# Substitutions in a minibinder against a DUF3788 protein

The binder covers a surface of strands, loops and helix edges on a DUF3788 domain-containing protein from Bacillota. This surface is rich in lysine and arginine, with a few acidic residues and a nonpolar patch of tryptophan, methionine and valine.

Target sequence: MIDLQDRNHIPSMEELEDLIRNPLFGKFCLEMEQRYGVCGKPEFSRCDWERGWNLKFKKSGKSLCVIYPRENYITVMVVVGAKEKGTVEEQLLELSPLLQDVYHHTKEGNGQRWLMIDLEDEGNVYRDVLKLIDIRYQCR

Starting binder, 73 residues: NDFQEFMNILRRAREKIRELLRRHREDPEMSENELEDLLENLAIDAQQEVNARQFDLFMEMFGQMVAELKAEQ

Predicted structure:
Amino acid sequence: MIDLQDRNHIPSMEELEDLIRNPLFGKFCLEMEQRYGVCGKPEFSRCDWERGWNLKFKKSGKSLCVIYPRENYITVMVVVGAKEKGTVEEQLLELSPLLQDVYHHTKEGNGQRWLMIDLEDEGNVYRDVLKLIDIRYQCR
Amino acid sequence: NDFQEFMNILRRAREKIRELLRRHREDPEMSENELEDLLENLAIDAQQEVNARQFDLFMEMFGQMVAELKAEQ
Repeated sequence: MIDLQDRNHIPSMEELEDLIRNPLFGKFCLEMEQRYGVCGKPEFSRCDWERGWNLKFKKSGKSLCVIYPRENYITVMVVVGAKEKGTVEEQLLELSPLLQDVYHHTKEGNGQRWLMIDLEDEGNVYRDVLKLIDIRYQCR
Repeated sequence: NDFQEFMNILRRAREKIRELLRRHREDPEMSENELEDLLENLAIDAQQEVNARQFDLFMEMFGQMVAELKAEQ
């Protein structure tokens, strides 16, 4: 099993899939490629509480999401900034309760919420995170 | 030490903000929305170097640096 805290070893997709052991990860990455033409780029975080390799998805300099690999699930970070806030809040009650809770408990700083959402399966939370990412992509 | 590392992170972020603002000023095809997206991405990249106790302070100072550097133009 790879060590995600080894700065000198950039993880491959196969190594990430073997670590995570959840088919939603590969499916999520494929969805990002199919919808937006983006592939995840491994980057190393030196932050003490989130130290290690993560996977950044960007389109034309705009962050769409960041994946933090976990064993048996992933955590996905999505920014809801000033451009997305109105649209997200209009749809918020239609999203899963977990997402509503994360949104309301995430502090807004500099006009932005950095939402951290755990994806454990391909259920409602998974589909709603993809909806958030699409809102992020469509807002100019 | 932690303080010196945090100040180095802010200094590097400040220089990158300055460069983005210069690009925006000099490139008529770079929209305000595109600048905002690039600034958000820069904040995401820079925060990966700060610890959890510094996150709120980093976000506040990042916003202040953007405002200050825009005013210098």

The binder's second helix runs across the target's Lys56 and Lys58 and the patch formed by Met77, Val79 and Trp114. Its third helix also meets Trp114 and reaches the target loops bearing Trp49 and Lys107.

All structures and effects on binding here are computed predictions, not measurements. Each candidate is made from, and compared with, the baseline, meaning the best design so far.

## E49D/D56Y

Q: What follows from a shorter acid in the second helix and a tyrosine in the third?

A: E49D/D56Y gives a predicted gain and becomes the baseline. Binder Glu49 only grazes target Arg46, whereas Asp49 rests against it and forms a salt bridge. Binder Tyr56 trades the aspartate's salt bridge with target Lys107 for a hydrogen bond to that residue's backbone, and lies against Lys107 and Gly109. Binder Met59 also gains contact with target Asn110. Either substitution could be responsible.

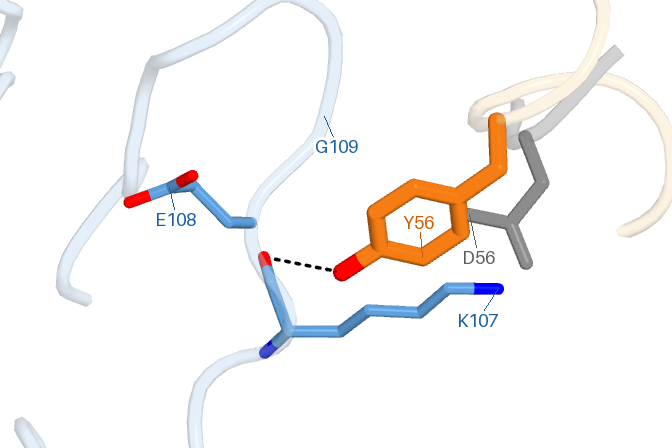
D56Y beside target Lys107, Glu108 and Gly109, with the old side chain gray, the new one orange and target residues blue. In every panel, a dashed line is a polar contact in that particular model; only those that persist from model to model count as bonds in the text.

## D45T/Y56A

Q: How do threonine and alanine compare with an acid and an aromatic ring?

A: With D45T/Y56A, the modelled interaction gets much weaker. Binder Thr45 escapes the like charge of target Glu43 but loses the salt bridge to target Lys58, which also loses its hydrogen bond to binder Asn41. Binder Ala56 makes no lasting contact. Two sites are disturbed together, so their shares are unknown.

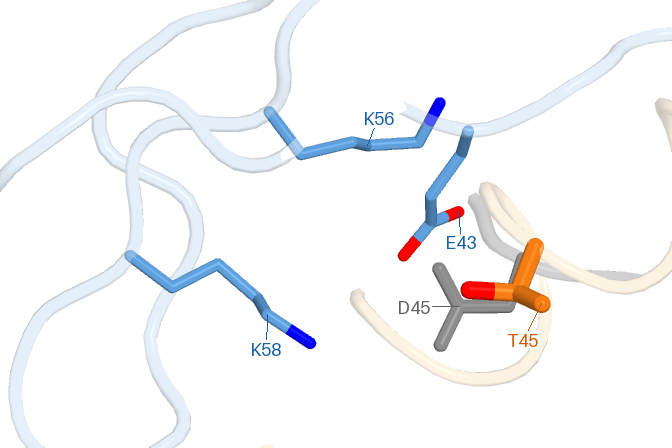
D45T with target Glu43, Lys56 and Lys58.

## A52F/M59H

Q: What happens when two rings enter the third helix?

A: A52F/M59H is a poorer predicted binder. Binder Phe52 still touches target Trp49 but lacks the alanine's backbone hydrogen bond to target Asp48. Binder Met59 spans target Gly109, Asn110 and Trp114, while histidine reaches only Trp114. A flexible chain may follow this surface better, though either substitution could cause the loss.

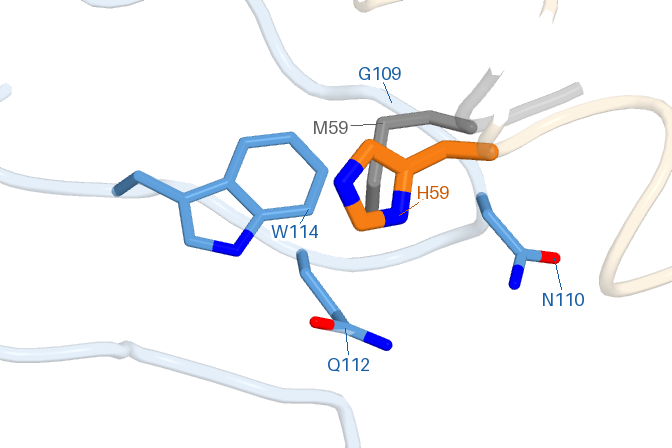
M59H with target Gly109, Asn110, Gln112 and Trp114.

## Q48L/D49E/V50A

Q: What comes of changing three neighbours where the second helix ends?

A: Q48L/D49E/V50A brings a large predicted loss. In the baseline, binder Gln48 makes backbone hydrogen bonds with target Ser45, Arg46 and Cys47, binder Asp49 pairs with Arg46, and binder Val50 brushes Cys47. The candidate cannot be placed reliably on the target, so its contacts offer no explanation.

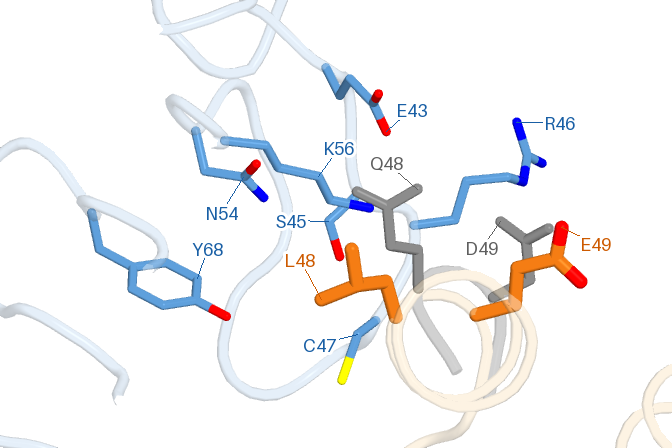
Q48L and D49E with target residues including Ser45, Arg46 and Cys47.

## Q48H/D49Q/F55I

Q: How do different polar groups fare there, alongside isoleucine at binder position 55?

A: Q48H/D49Q/F55I is a much poorer predicted binder. Binder His48 keeps the backbone bonds and adds a hydrogen bond to target Tyr68, and binder Ile55 touches target Trp49 as well as Trp114. However, binder Gln49 reduces the salt bridge with target Arg46 to a hydrogen bond, and binder Tyr56 loses its bond to the target backbone. These losses may outweigh the new contacts.

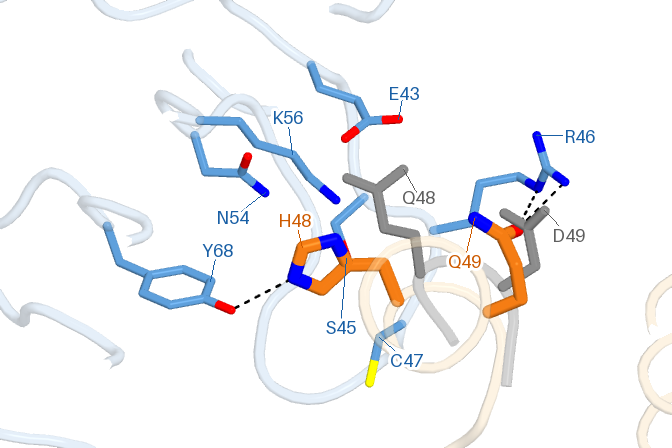
Q48H and D49Q with target residues including Ser45, Arg46 and Tyr68.

## Y56D

Q: What if binder position 56 alone returns to aspartate?

A: Y56D weakens the modelled interaction. The salt bridge to target Lys107 returns, but the ring's packing and its hydrogen bond go, as does binder Met59's contact with target Asn110. This isolates the tyrosine and suggests that covering the loop is worth more than pairing with its charge.

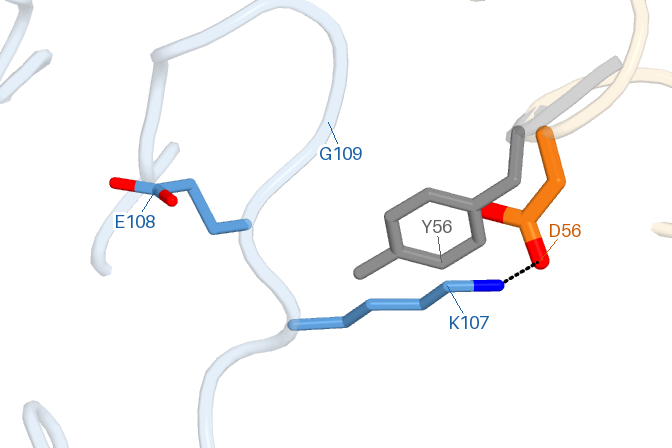
Y56D with target Lys107, Glu108 and Gly109.

## N33Q

Q: What does one extra methylene do at binder position 33?

A: N33Q produces a large predicted loss. Binder Asn33 sits against target Lys83 and Arg140, bonding through its backbone to the first and through its side chain to the backbone of the second. With glutamine, no dependable binding arrangement emerges. The amide may need asparagine's exact reach.

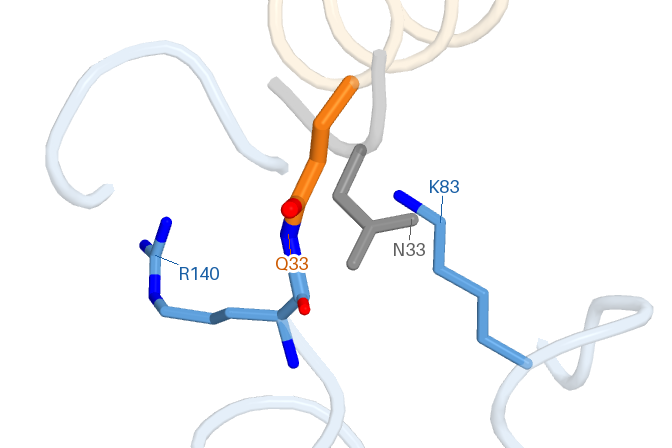
N33Q with target Lys83 and Arg140.

## Q47S/M59V

Q: How do shorter side chains fare around target Trp114?

A: The modelled interaction gets far weaker with Q47S/M59V. Both binder positions still touch Trp114, but Val59 misses target Asn110, and binder Tyr56 loses its hydrogen bond. New contacts from binder Phe55 to target Trp49 and binder Glu60 to target Gly109 do not compensate. The longer side chains may enclose the tryptophan more fully.

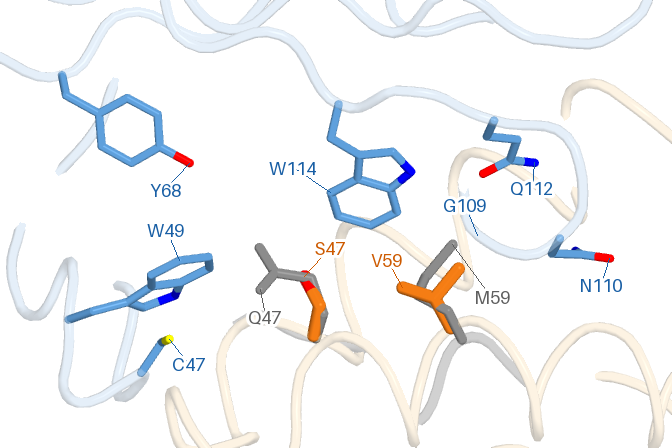
M59V and Q47S with target residues including Gly109, Asn110 and Trp114.

## Q48K/N51P

Q: What results from a lysine in the second helix and a proline in the following loop?

A: Q48K/N51P is a far poorer predicted binder. Binder Lys48 retains the glutamine's backbone bonds and adds a salt bridge to target Glu43. Binder Pro51, like the asparagine, only skims target Asp48. The contacts do not explain the result, though proline's restricted backbone might strain the loop.

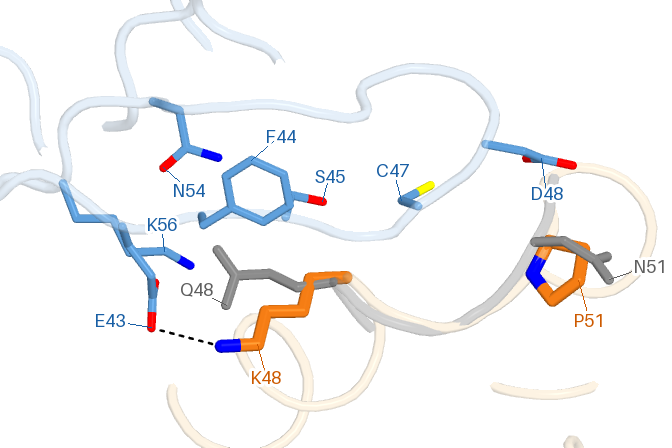
Q48K and N51P with target residues including Glu43, Ser45 and Asp48.

## Y56N

Q: How does a small neutral amide compare with binder Tyr56?

A: Y56N gives a predicted loss. Asparagine holds no steady contact, giving up the tyrosine's interactions with target Lys107 and Gly109. Binder Met59 again loses target Asn110, as it does with alanine or aspartate at 56, so the ring may also help seat its neighbour.

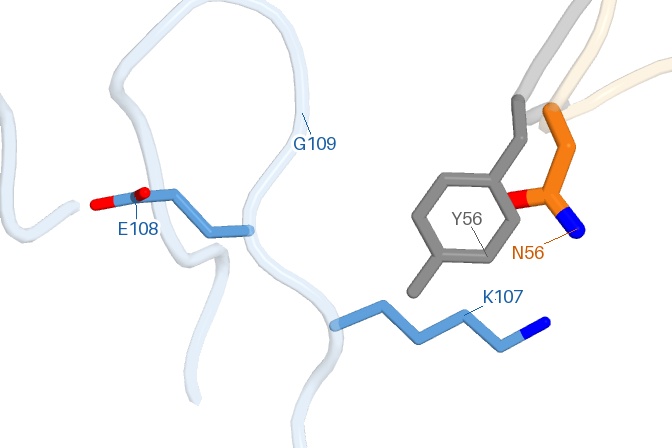
Y56N with target Lys107, Glu108 and Gly109.

## N33T/I44V/Y56F

Q: What is the effect of three chemically modest substitutions spread along the interface?

A: N33T/I44V/Y56F leads to a large predicted loss. The binder gives up the amide that bonds to target Arg140, a carbon from the isoleucine resting on target Met77, Val79 and Trp114, and the tyrosine hydroxyl near target Lys107. The resulting placement is too uncertain to read, and no single substitution can be blamed.

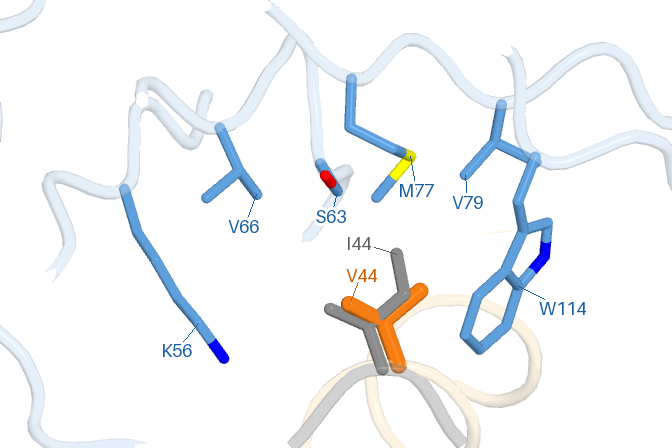
I44V with target residues including Met77, Val79 and Trp114.

## N41D

Q: What happens when an amide facing target Lys58 becomes an acid?

A: N41D strengthens the modelled interaction and is carried forward. Binder Asn41 hydrogen-bonds to Lys58, whereas Asp41 forms salt bridges with both target Lys56 and Lys58. Binder Asp45 loses its own bridge to Lys58, but placing a charge between two lysines, with little change in shape, appears to be worth that cost.

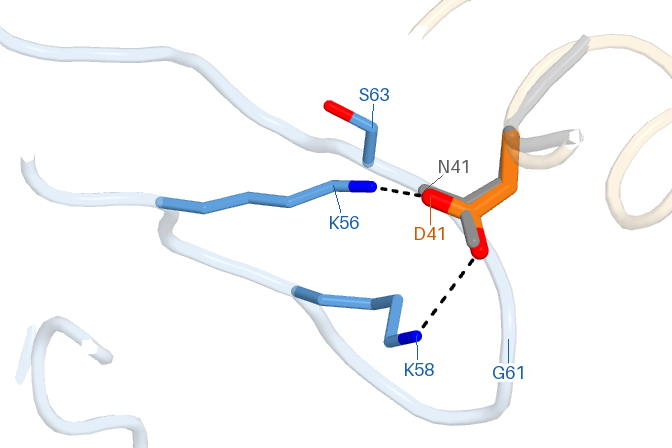
N41D with target Lys56, Lys58, Gly61 and Ser63.

## I9V/Q48K/N51H

Q: How does lysine at binder position 48 fare with a loop histidine and a first-helix valine?

A: I9V/Q48K/N51H is a better predicted binder and becomes the baseline. Binder Lys48 turns a hydrogen bond with target Glu43 into a salt bridge and keeps its backbone bonds to target Arg46 and Cys47, though it lies near the like charge of target Lys56. Binder His51 rests on and hydrogen-bonds to target Asp48, which asparagine hardly reaches. Binder position 9 has no steady contact before or after.

Engaging the two target acids plausibly explains the gain. The contrast with Q48K/N51P casts suspicion on proline, but the designs also differ at binder positions 9 and 41.

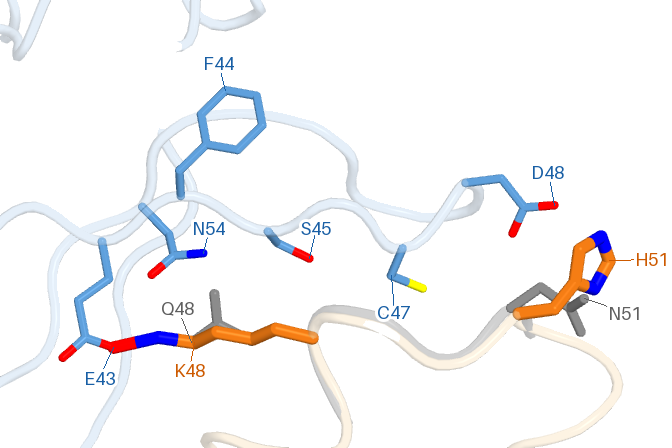
Q48K and N51H with target residues including Glu43, Ser45 and Asp48.

## F55M

Q: How does a flexible chain compare with a ring beside target Trp114?

A: F55M results in a predicted loss. Methionine still touches Trp114, but binder Tyr56 loses target Gly109 and binder Met59 loses target Asn110. Although other contacts appear, the rigid phenylalanine may position the third helix better.

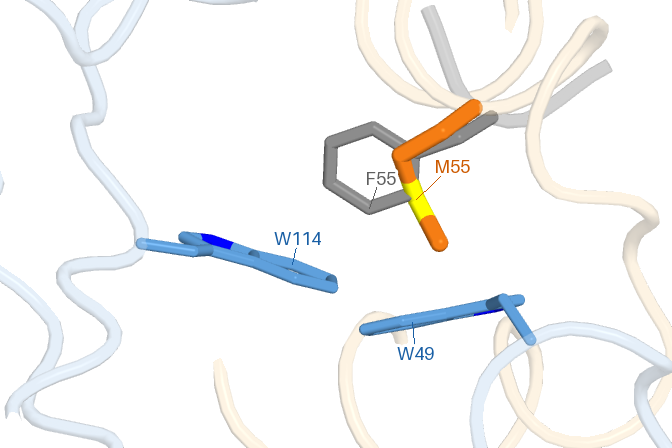
F55M with target Trp49 and Trp114.

## E34D/D45T/F62Y

Q: What does threonine at binder position 45 do alongside two peripheral substitutions?

A: The modelled interaction gets weaker with E34D/D45T/F62Y. Binder Asp45's salt bridge to target Lys56 becomes a hydrogen bond, and binder Asn33 loses its backbone bond to target Lys83. Binder positions 34 and 62 remain largely out of contact. Both candidates containing D45T lose ground, suggesting that the charge matters, though neither isolates it.

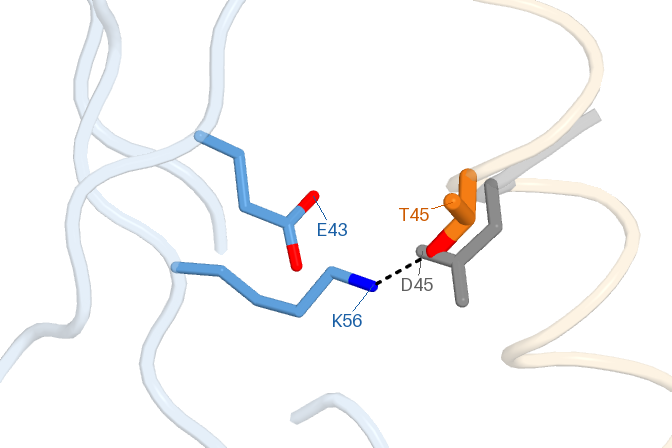
D45T with target Glu43 and Lys56.

## A43E/A52S

Q: What if two binder alanines become polar?

A: A43E/A52S makes a poorer predicted binder. Binder Glu43 replaces a glancing contact with target Trp114 by hydrogen bonds to target Asn110 and Gln112, while binder Met59 loses Asn110. Binder Ser52 stays against target Trp49 but lacks the backbone bond to target Asp48. The new bonds may not repay the cost of stripping water from a carboxylate.

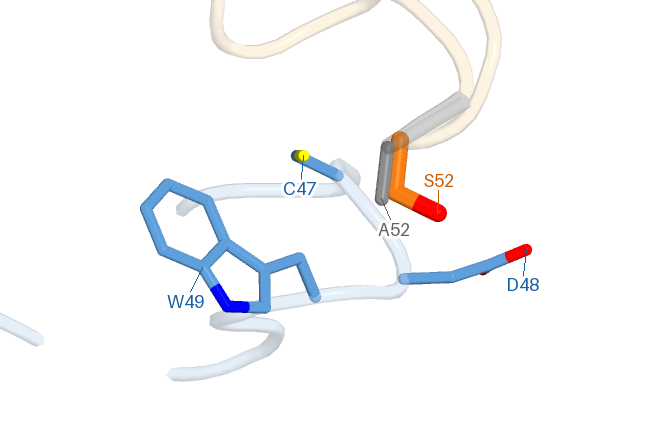
A52S with target Cys47, Asp48 and Trp49.

## A52S

Q: What does the serine do alone?

A: A52S leaves predicted binding about the same, and the baseline keeps alanine. Binder Ser52 preserves the contacts with target Asp48 and Trp49 and adds a hydrogen bond to Asp48, without evident benefit. This points to A43E, alone or in combination, as the source of the preceding loss.

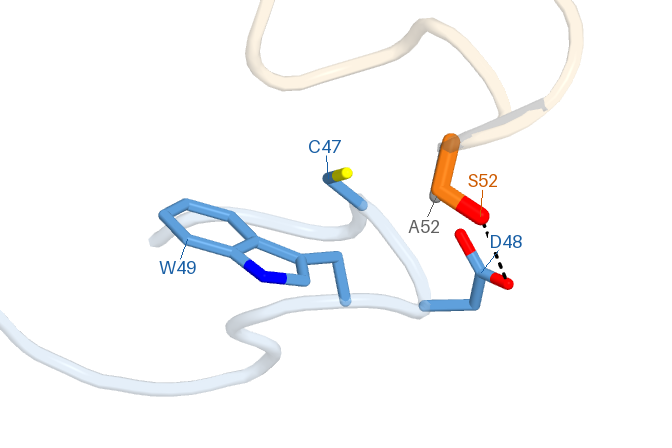
A52S beside target Cys47, Asp48 and Trp49.

## Y56Q/G63A

Q: What follows from a glutamine and an added methyl group in the third helix?

A: Y56Q/G63A causes a large predicted loss. Binder Gln56 touches target Lys107 but lacks the tyrosine's hydrogen bond and its contact with target Gly109. Binder Ala63 settles against target Asn110, while binder Met59 loses both Gly109 and Asn110. The methyl may crowd the loop, but its effect is not isolated.

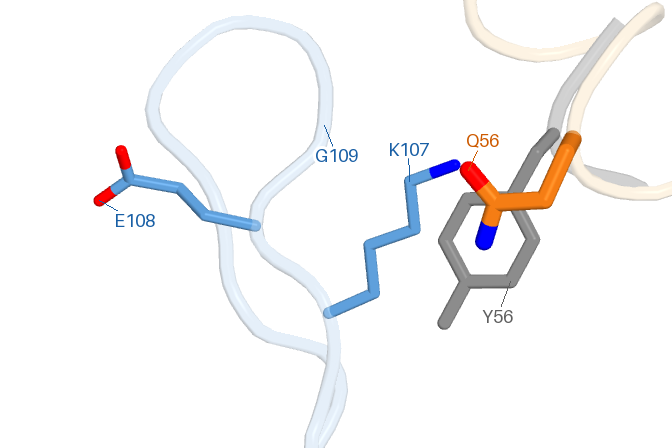
Y56Q with target Lys107, Glu108 and Gly109.

## The final design: I9V/N41D/Q48K/E49D/N51H/D56Y

The best design overall combines E49D/D56Y, N41D and I9V/Q48K/N51H. It is a far better predicted binder than the start, and its interface is modelled with confidence.

Final sequence: NDFQEFMNVLRRAREKIRELLRRHREDPEMSENELEDLLEDLAIDAQKDVHARQFYLFMEMFGQMVAELKAEQ

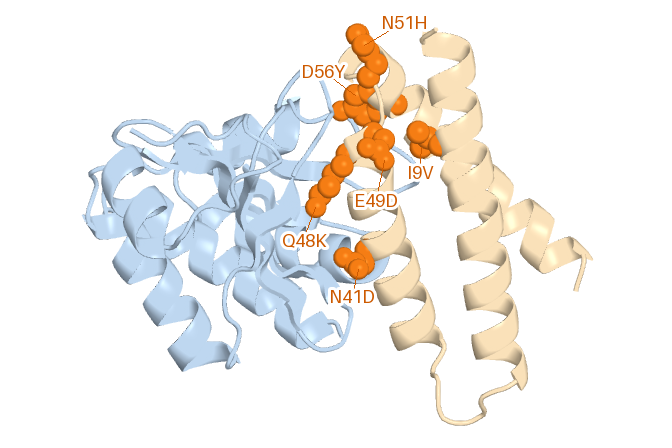
The whole final complex, with the target pale blue, the binder pale orange and side chains that differ from the start as orange spheres.

## What this target wants from a binder

Along the second helix, the predictions favor matched charges. Binder Asp41 pairs with target Lys56 and Lys58, Asp45 with target Lys56, and Asp49 with target Arg46; only Asp41 is tested alone. Binder Asp37 and Glu40, never varied, add further salt bridges. Facing target Glu43 and Asp48, the favored design offers a lysine at 48 and a hydrogen-bonding histidine at 51, while binder position 48 pairs its backbone with target Arg46 and Cys47.

Around target Trp114, the predictions favor substantial side chains: binder Ile44, Gln47, Phe55 and Met59. Single substitutions support the ring at binder position 55, a tyrosine at 56 against target Lys107 and Gly109, and the short amide of binder Asn33 beside target Arg140.

The predictions disfavor lengthening binder Asn33 or replacing either ring with the non-aromatic residues tried. Less directly, they argue against neutralizing binder positions 45 or 49, shortening 47 and 59, or placing proline at 51 or glutamate at 43. They tend not to reward a new contact that comes at the expense of the packing against the target's Gly109 and Asn110.